# An antibody Fv against a Paenibacillus helix-turn-helix protein

The surface covered by the binder was a patch of helices and loops, mixing hydrophobic, polar and acidic side chains, on a helix-turn-helix domain-containing protein from Paenibacillus. All structures and binding outcomes here were computed, not measured.

Target: MQTDIGQPELQSLLLLMYRNFPDVVNIDQLCVMLGNISTKTAYKLLQAERIQHFKIGRIYKIPKIYIIEYLATVINGTSPSSFHTLPH

Starting Fv: VH: EVQLVESGGGLVQPGGSLRLSCAASGFIILFKRIHWVRQAPGKGLEWVASIHPYFSIGYYADSVKGRFTISADTSKNTAYLQMNSLRAEDTAVYYCARAKRLSVPGLGLDYWGQGTLVTVSS VL: DIQMTQSPSSLSASVGDRVTITCRASQSIKNYLAWYQQKPGKAPKLLIYSATTLQSGVPSRFSGSRSGTDFTLTISSLQPEDFATYYCQQSGGFFGGELTFGQGTKVEIK

Backbone model:
């Protein structure tokens, strides 16, 4: 299915879809939100700074709003090269 | 199209108060950091305040701390700057502007409003 | 507080000249620096972000570079529409919440 939804509408839809996740999630919740990806893949995204986050000790803490920003960019990003040089 | 429109400027006496509005269209304000930047007549740009709209965290220049409060109403897609205890040196054109991304620093302010003039004079 | 020292404060140049404007940060700011152009009576316009990345729609004669805490905006061949005031701007604080502008450089026609 082609997504013809504009960026603001997509961001609003993603907020609704993930309304039951807390405002700051852990690595396991991030994996679920990204479509049940592996923790190895999630760590690679975080370490590559593809999704901004912070740590408390060794525990990753990821604001939900940054995950939605990332997803909206990826879904509406239309070129494979965009994943290596996402809009800053 | 992305637009930011400032309003609420005007003439006010020293010690007075004024509330500026920054109405956004073409994007959801929740996903953008909003900044206020001012420019006194004949002077350079001075950053005033910004807001992280999701967590409602405001940041302020030392020159305005304790006097100015930034806020956002995401339901109206609008940011506000409440200015109290105004002084002559607060006289300036006030711009609102957005950062390109909420989470990533250093990407600059890609859209600016046209500015609203605040004059503090007795 | 991070201080941004921009130089020169003004310069005179002719169409076709290579123009160089510098900003020095008082401490490391990584690549969190942007450049703006402002014409009288207008809002600033973003030229360069992340120290070296050209904003969409900005002519390729504009370029940015970084060496440590020294940042440079270069106009390779000045055009009539480039006579304006230029500002650098650093981003700091939690996720870029705090900004500092340089003092500005006025580029005037000779």

HC and LC mark the binder's heavy and light chains, each numbered sequentially. Initially, CDR-H1 lay against target P8, Q11, L15, I65 and I68, CDR-H2 against target D23, V24, P63, I65 and Y66, and CDR-H3 against target Q52, I65, Y66 and E69. Each variant was made from and compared with the reference, the best design so far.

## Variant 1

HC F27W + H52Y + F55H was predicted to be damaging. HC F27 in CDR-H1 had only grazed target P8. In CDR-H2, HC H52 had hydrogen-bonded to target Y66, and HC F55 had rested on target V24 and P63. The variant could not be placed reliably, perhaps because tyrosine was too long for that bond or histidine too polar for that patch.

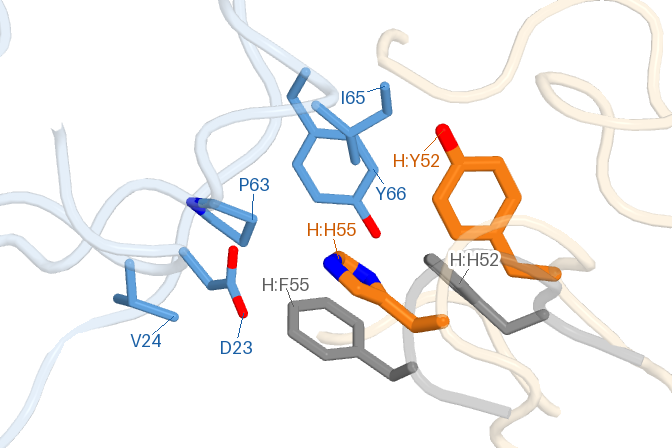
HC F55H and H52Y near target V24, P63 and Y66, with old side chains gray, new ones orange and target residues blue. The close-ups each come from a single predicted structure, whose polar contacts are dashed; the text goes by what most predictions agree on, which may be fewer bonds.

## Variant 2

The predicted effect of HC Y54L + F55Y with LC Y49R was negative, and the pose became uncertain. Leucine could not supply the hydrogen bond from HC Y54 in CDR-H2 to target D23, while HC Y55 added a hydroxyl where the partners had been nonpolar. LC Y49, in the framework, had made no steady contact.

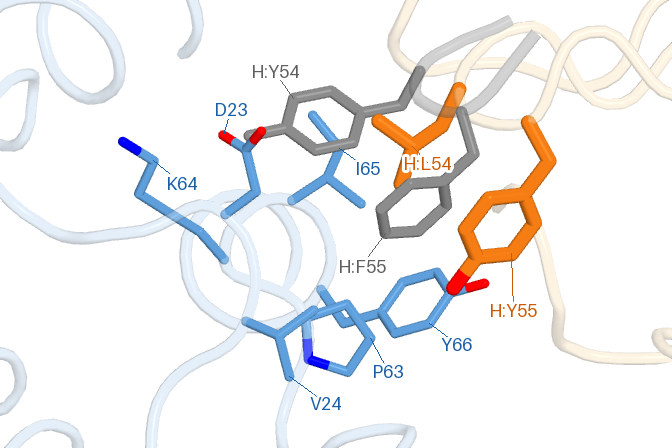
HC F55Y and Y54L near target D23, V24, P63 and I65.

## Variant 3

HC F27I + H52Y + R101N was inferior by the score. It removed the salt bridge from HC R101 in CDR-H3 to target E69 and again replaced the histidine bonded to target Y66. With no dependable pose, the mutations' effects could not be separated.

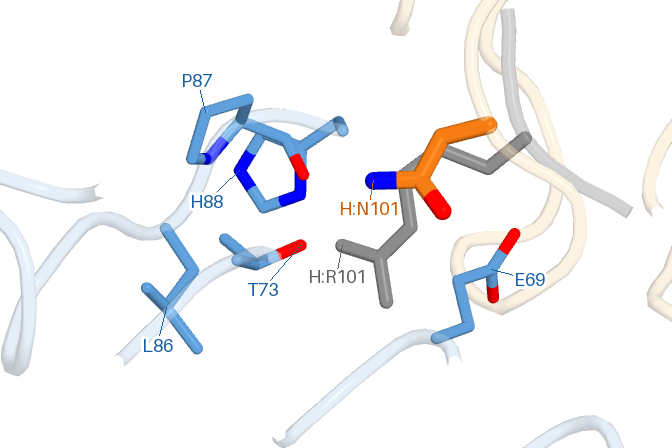
HC R101N near target E69, with the variant overlaid on the reference pose.

## Variant 4

HC F31M + R101N was predicted to be tolerated, scoring about level with the reference, which stayed. HC F31 in CDR-H1 had packed against target Q11, L15, I65 and I68. In a shifted pose, methionine touched target Q11, I65 and E69, and several contacts elsewhere disappeared. HC N101 still met target E69, but without a salt bridge, suggesting that the charge pair was dispensable.

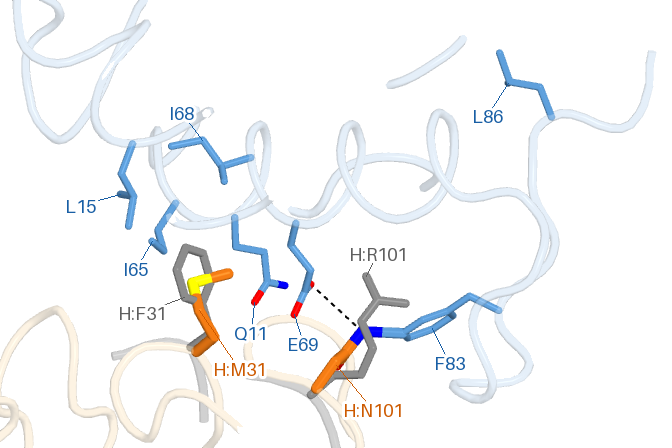
HC F31M and R101N near target Q11, L15, I65, I68 and E69.

## Variant 5

For HC L30Y + K100V + L102G, the predicted effect was negative, with no reliable pose. HC L30 in CDR-H1 had leaned on target I65, whereas HC K100 in CDR-H3 had no steady partner. HC L102 had packed against target I65 and Y66, its backbone bonded to target E69. Glycine removed that side chain and may have loosened the loop.

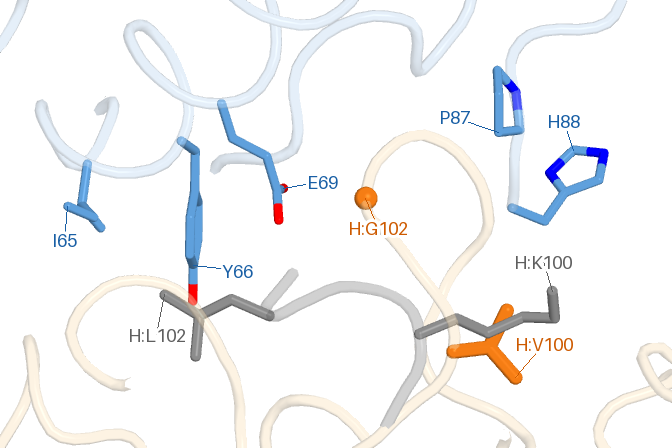
HC L102G and K100V near target I65, Y66 and E69, overlaid on the reference pose.

## Variant 6

HC I28P + L102A with LC F95P was predicted to be damaging. HC I28 in CDR-H1 had touched target P8, and LC F95 in CDR-L3 had touched target Q52 and Y66. Alanine's short reach toward target I65, or backbone strain from either proline, might explain why no trustworthy pose emerged.

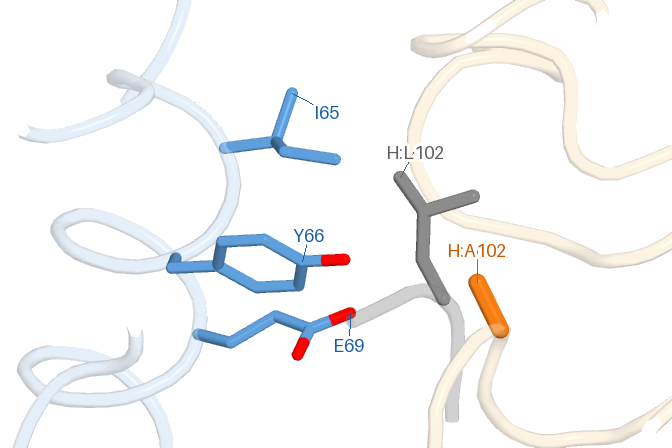
HC L102A near target I65, Y66 and E69.

## Variant 7

By the score, HC L30R + S103F was inferior. HC S103 in CDR-H3 had sat against target Q52 and Y66 and hydrogen-bonded to target E69. Phenylalanine offered bulk without a hydroxyl, and arginine brought charge to a position beside hydrophobic target I65. Either could have caused the uncertain pose.

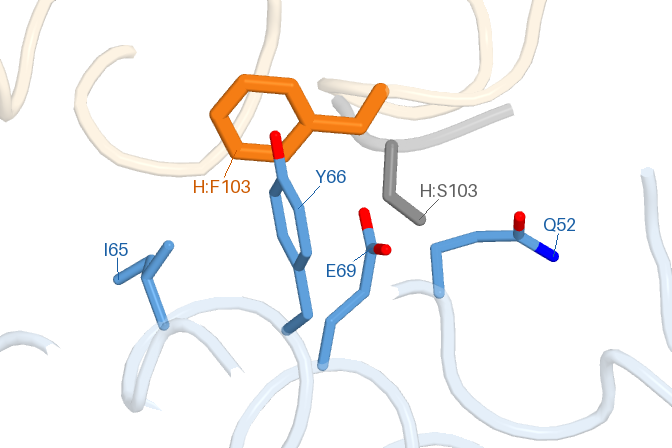
HC S103F near target Q52, Y66 and E69, overlaid on the reference pose.

## Variant 8

HC L30V was predicted to be strongly advantageous and became the reference. Valine only brushed target I65, where leucine had packed. Meanwhile, HC S103 gained a backbone hydrogen bond to target Q52, and LC F95 lost its contact with that residue. The shorter nonpolar side chain may have let the loops settle better.

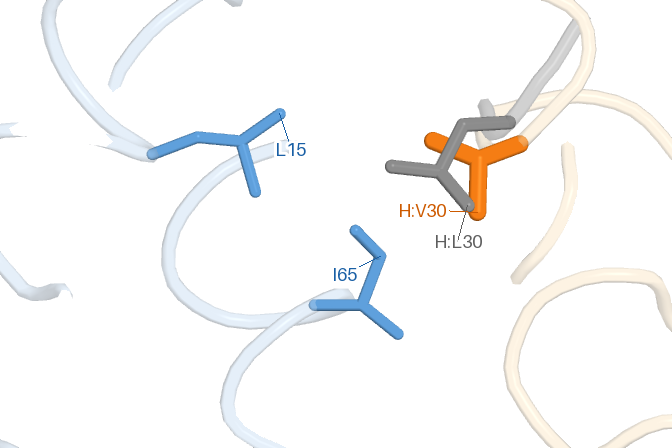
HC L30V near target L15 and I65.

## Variant 9

HC F27K had a strongly negative predicted effect and left no reliable pose. The phenylalanine's faint contact with target P8 hardly explained this. An aromatic residue here often supports CDR-H1 from within, so lysine may have disturbed the loop's shape.

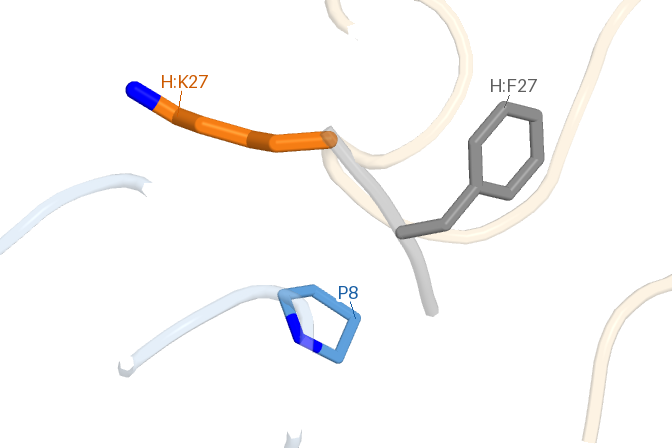
HC F27K near target P8.

## Variant 10

HC I28N + R33Q, both in CDR-H1, was far inferior by the score. Asparagine traded packing on target P8 and S12 for a hydrogen bond to that serine, and glutamine lost the arginine's slight contact with target Y66. New contacts elsewhere, including LC F94 with target Q52 and H53, did not compensate. Nonpolar packing at HC 28 may have mattered more than the added bond.

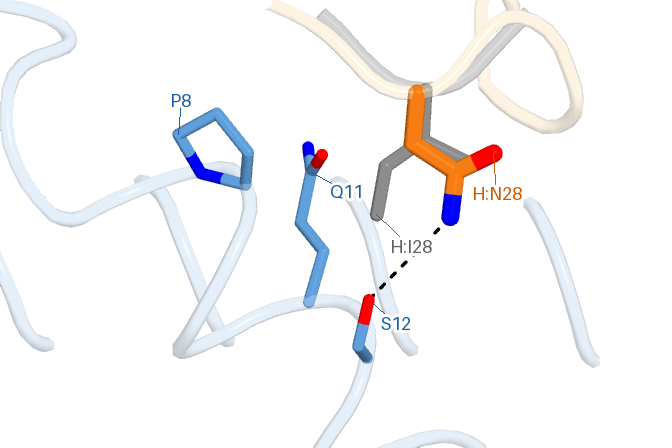
HC I28N near target P8, Q11 and S12.

## Variant 11

The predicted effect of HC R101T with LC F95I + E98M was positive, and all three were carried forward. HC T101 touched target T3, whereas arginine had packed against target E69. The backbone hydrogen bond of HC S103 moved from target Q52 to E69. Neither new CDR-L3 residue contacted the target steadily, and no mutation could be credited alone.

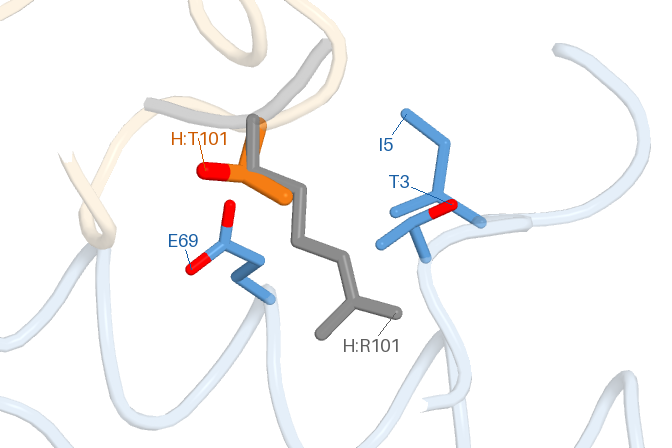
HC R101T near target T3, I5 and E69.

## Variant 12

HC I28T + L107V was predicted to be severely damaging. In this reference, HC I28 had packed against target Q11, S12 and L15, with a backbone bond to the glutamine. Threonine merely skimmed target P8 and S12, and HC V107 in CDR-H3 lost the leucine's marginal contact with target T3. The pose shifted and HC F31 left target I68, possibly because the smaller, more polar threonine anchored CDR-H1 poorly.

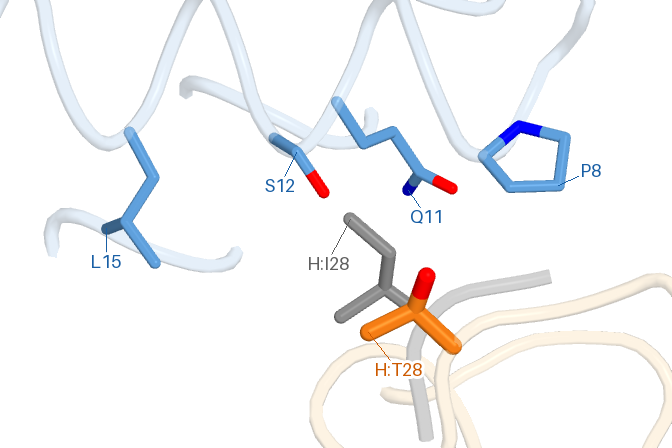
HC I28T near target P8, Q11, S12 and L15.

## Variant 13

HC K32Y with LC T53S was superior by the score and became the reference. In CDR-H1, lysine had packed against target I5, while tyrosine just reached target Q11. LC 53, in CDR-L2, had no steady contact before or after. These contacts did not explain the gain.

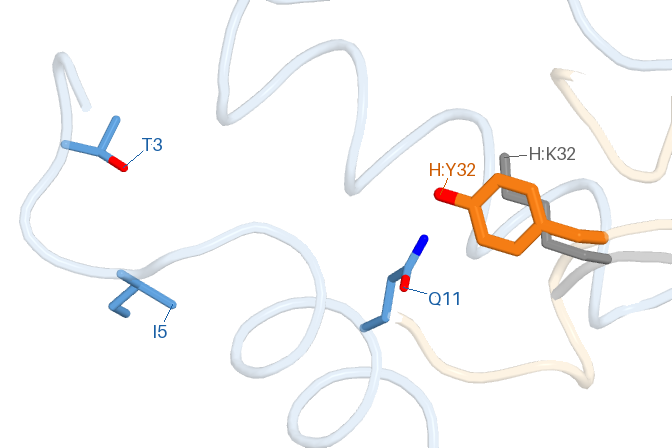
HC K32Y near target T3, I5 and Q11.

## Variant 14

The predicted effect of HC I28H + L102R with LC Y49V was strongly negative, and the pose was unresolved. Polar or charged residues replaced the hydrophobic contacts of HC I28 with target P8 and HC L102 with target I65 and Y66, a plausible cause. The framework mutation could also have acted indirectly.

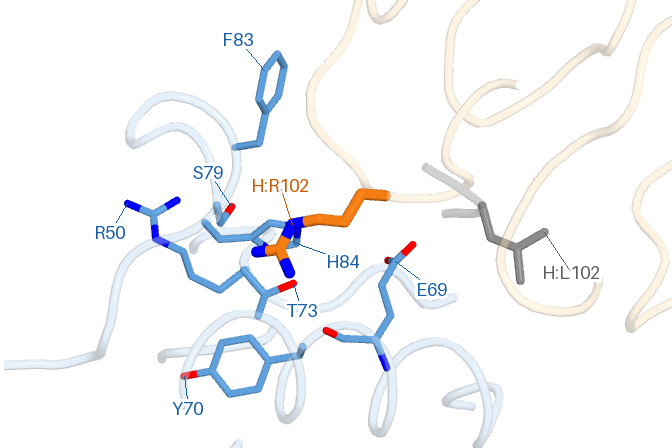
HC L102R near target E69, Y70 and T73, overlaid on the reference pose.

## Variant 15

HC V30S + Y54R + T101W scored as far inferior, with no dependable pose. HC V30 and T101 had only brushed target I65 and E69, respectively. Arginine could in principle pair with target D23, but may have been a poor substitute for a tyrosine that both bonded to it and covered target I65.

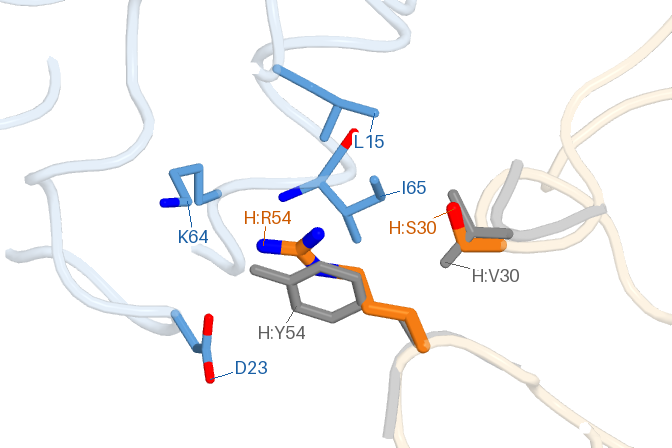
HC Y54R and V30S near target L15, D23 and I65, overlaid on the reference pose.

## Variant 16

HC V104I was predicted to be tolerated, with essentially no change, and was not kept. Both residues barely reached target Q52 from CDR-H3, so the extra carbon apparently found little to pack against.

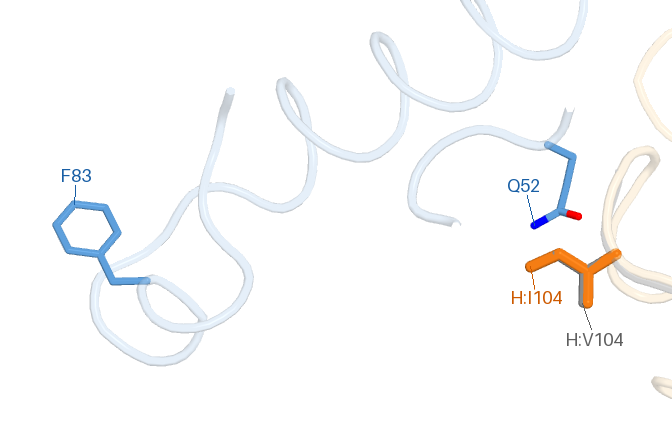
HC V104I near target Q52 and F83.

## Variant 17

HC F31Y with LC Y49I was predicted to be very damaging and gave no credible pose. Tyrosine may have forced a hydroxyl among target L15, I65 and I68, where phenylalanine had packed. However, LC Y49, despite lacking steady target contact, was never mutated alone and could have contributed.

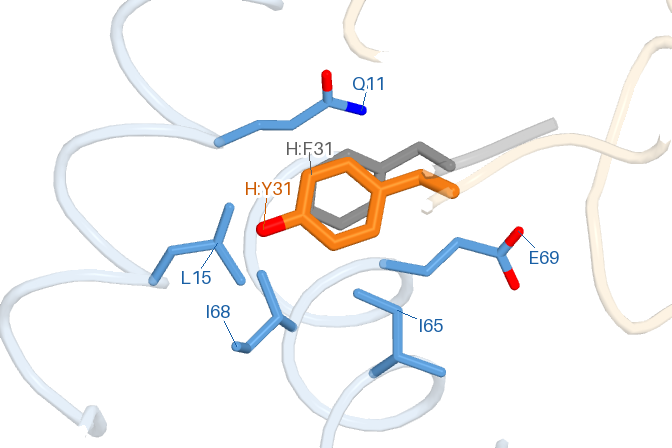
HC F31Y near target Q11, L15, I65 and I68, overlaid on the reference pose.

## What the target wants from a binder

The best design was variant 13, carrying HC L30V + K32Y + R101T and LC T53S + F95I + E98M. It was far superior to the start by the score, with a confidently modeled interface.

Final Fv: VH: EVQLVESGGGLVQPGGSLRLSCAASGFIIVFYRIHWVRQAPGKGLEWVASIHPYFSIGYYADSVKGRFTISADTSKNTAYLQMNSLRAEDTAVYYCARAKTLSVPGLGLDYWGQGTLVTVSS VL: DIQMTQSPSSLSASVGDRVTITCRASQSIKNYLAWYQQKPGKAPKLLIYSATSLQSGVPSRFSGSRSGTDFTLTISSLQPEDFATYYCQQSGGFIGGMLTFGQGTKVEIK

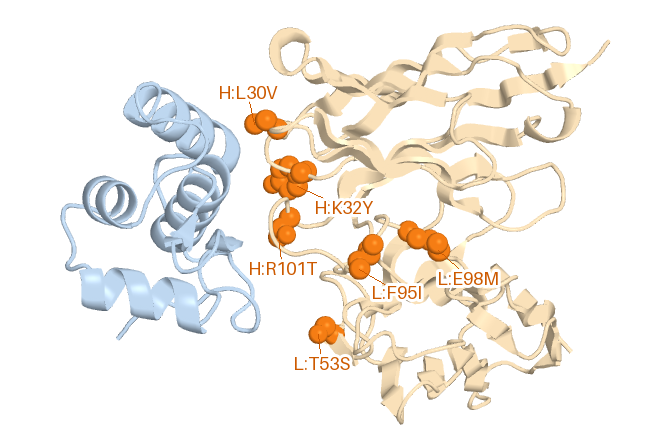
The final complex, with the target pale blue, the binder pale orange and side chains differing from the start as orange spheres.

The predictions favored a heavy-chain interface built on hydrophobic packing: HC I28 against target P8 and S12, HC F31 against target L15, I65 and I68, HC F55 against target V24 and P63, and HC L102 against target I65 and Y66. Hydrogen bonds completed it, from HC H52 to target Y66, HC Y54 to target D23, and the small HC S103 to target E69. Valine was preferred to leucine at HC 30, and HC 101 did not appear to need a positive charge.

The predictions disfavored lysine at HC 27, polar residues at HC 28, added hydroxyls at HC 31 or 55, tiny or charged residues at HC 102, bulk at HC 30, 52 or 103, and loss of the tyrosine at HC 54. Except for the first, these cautions came from combined mutations and remained inferences.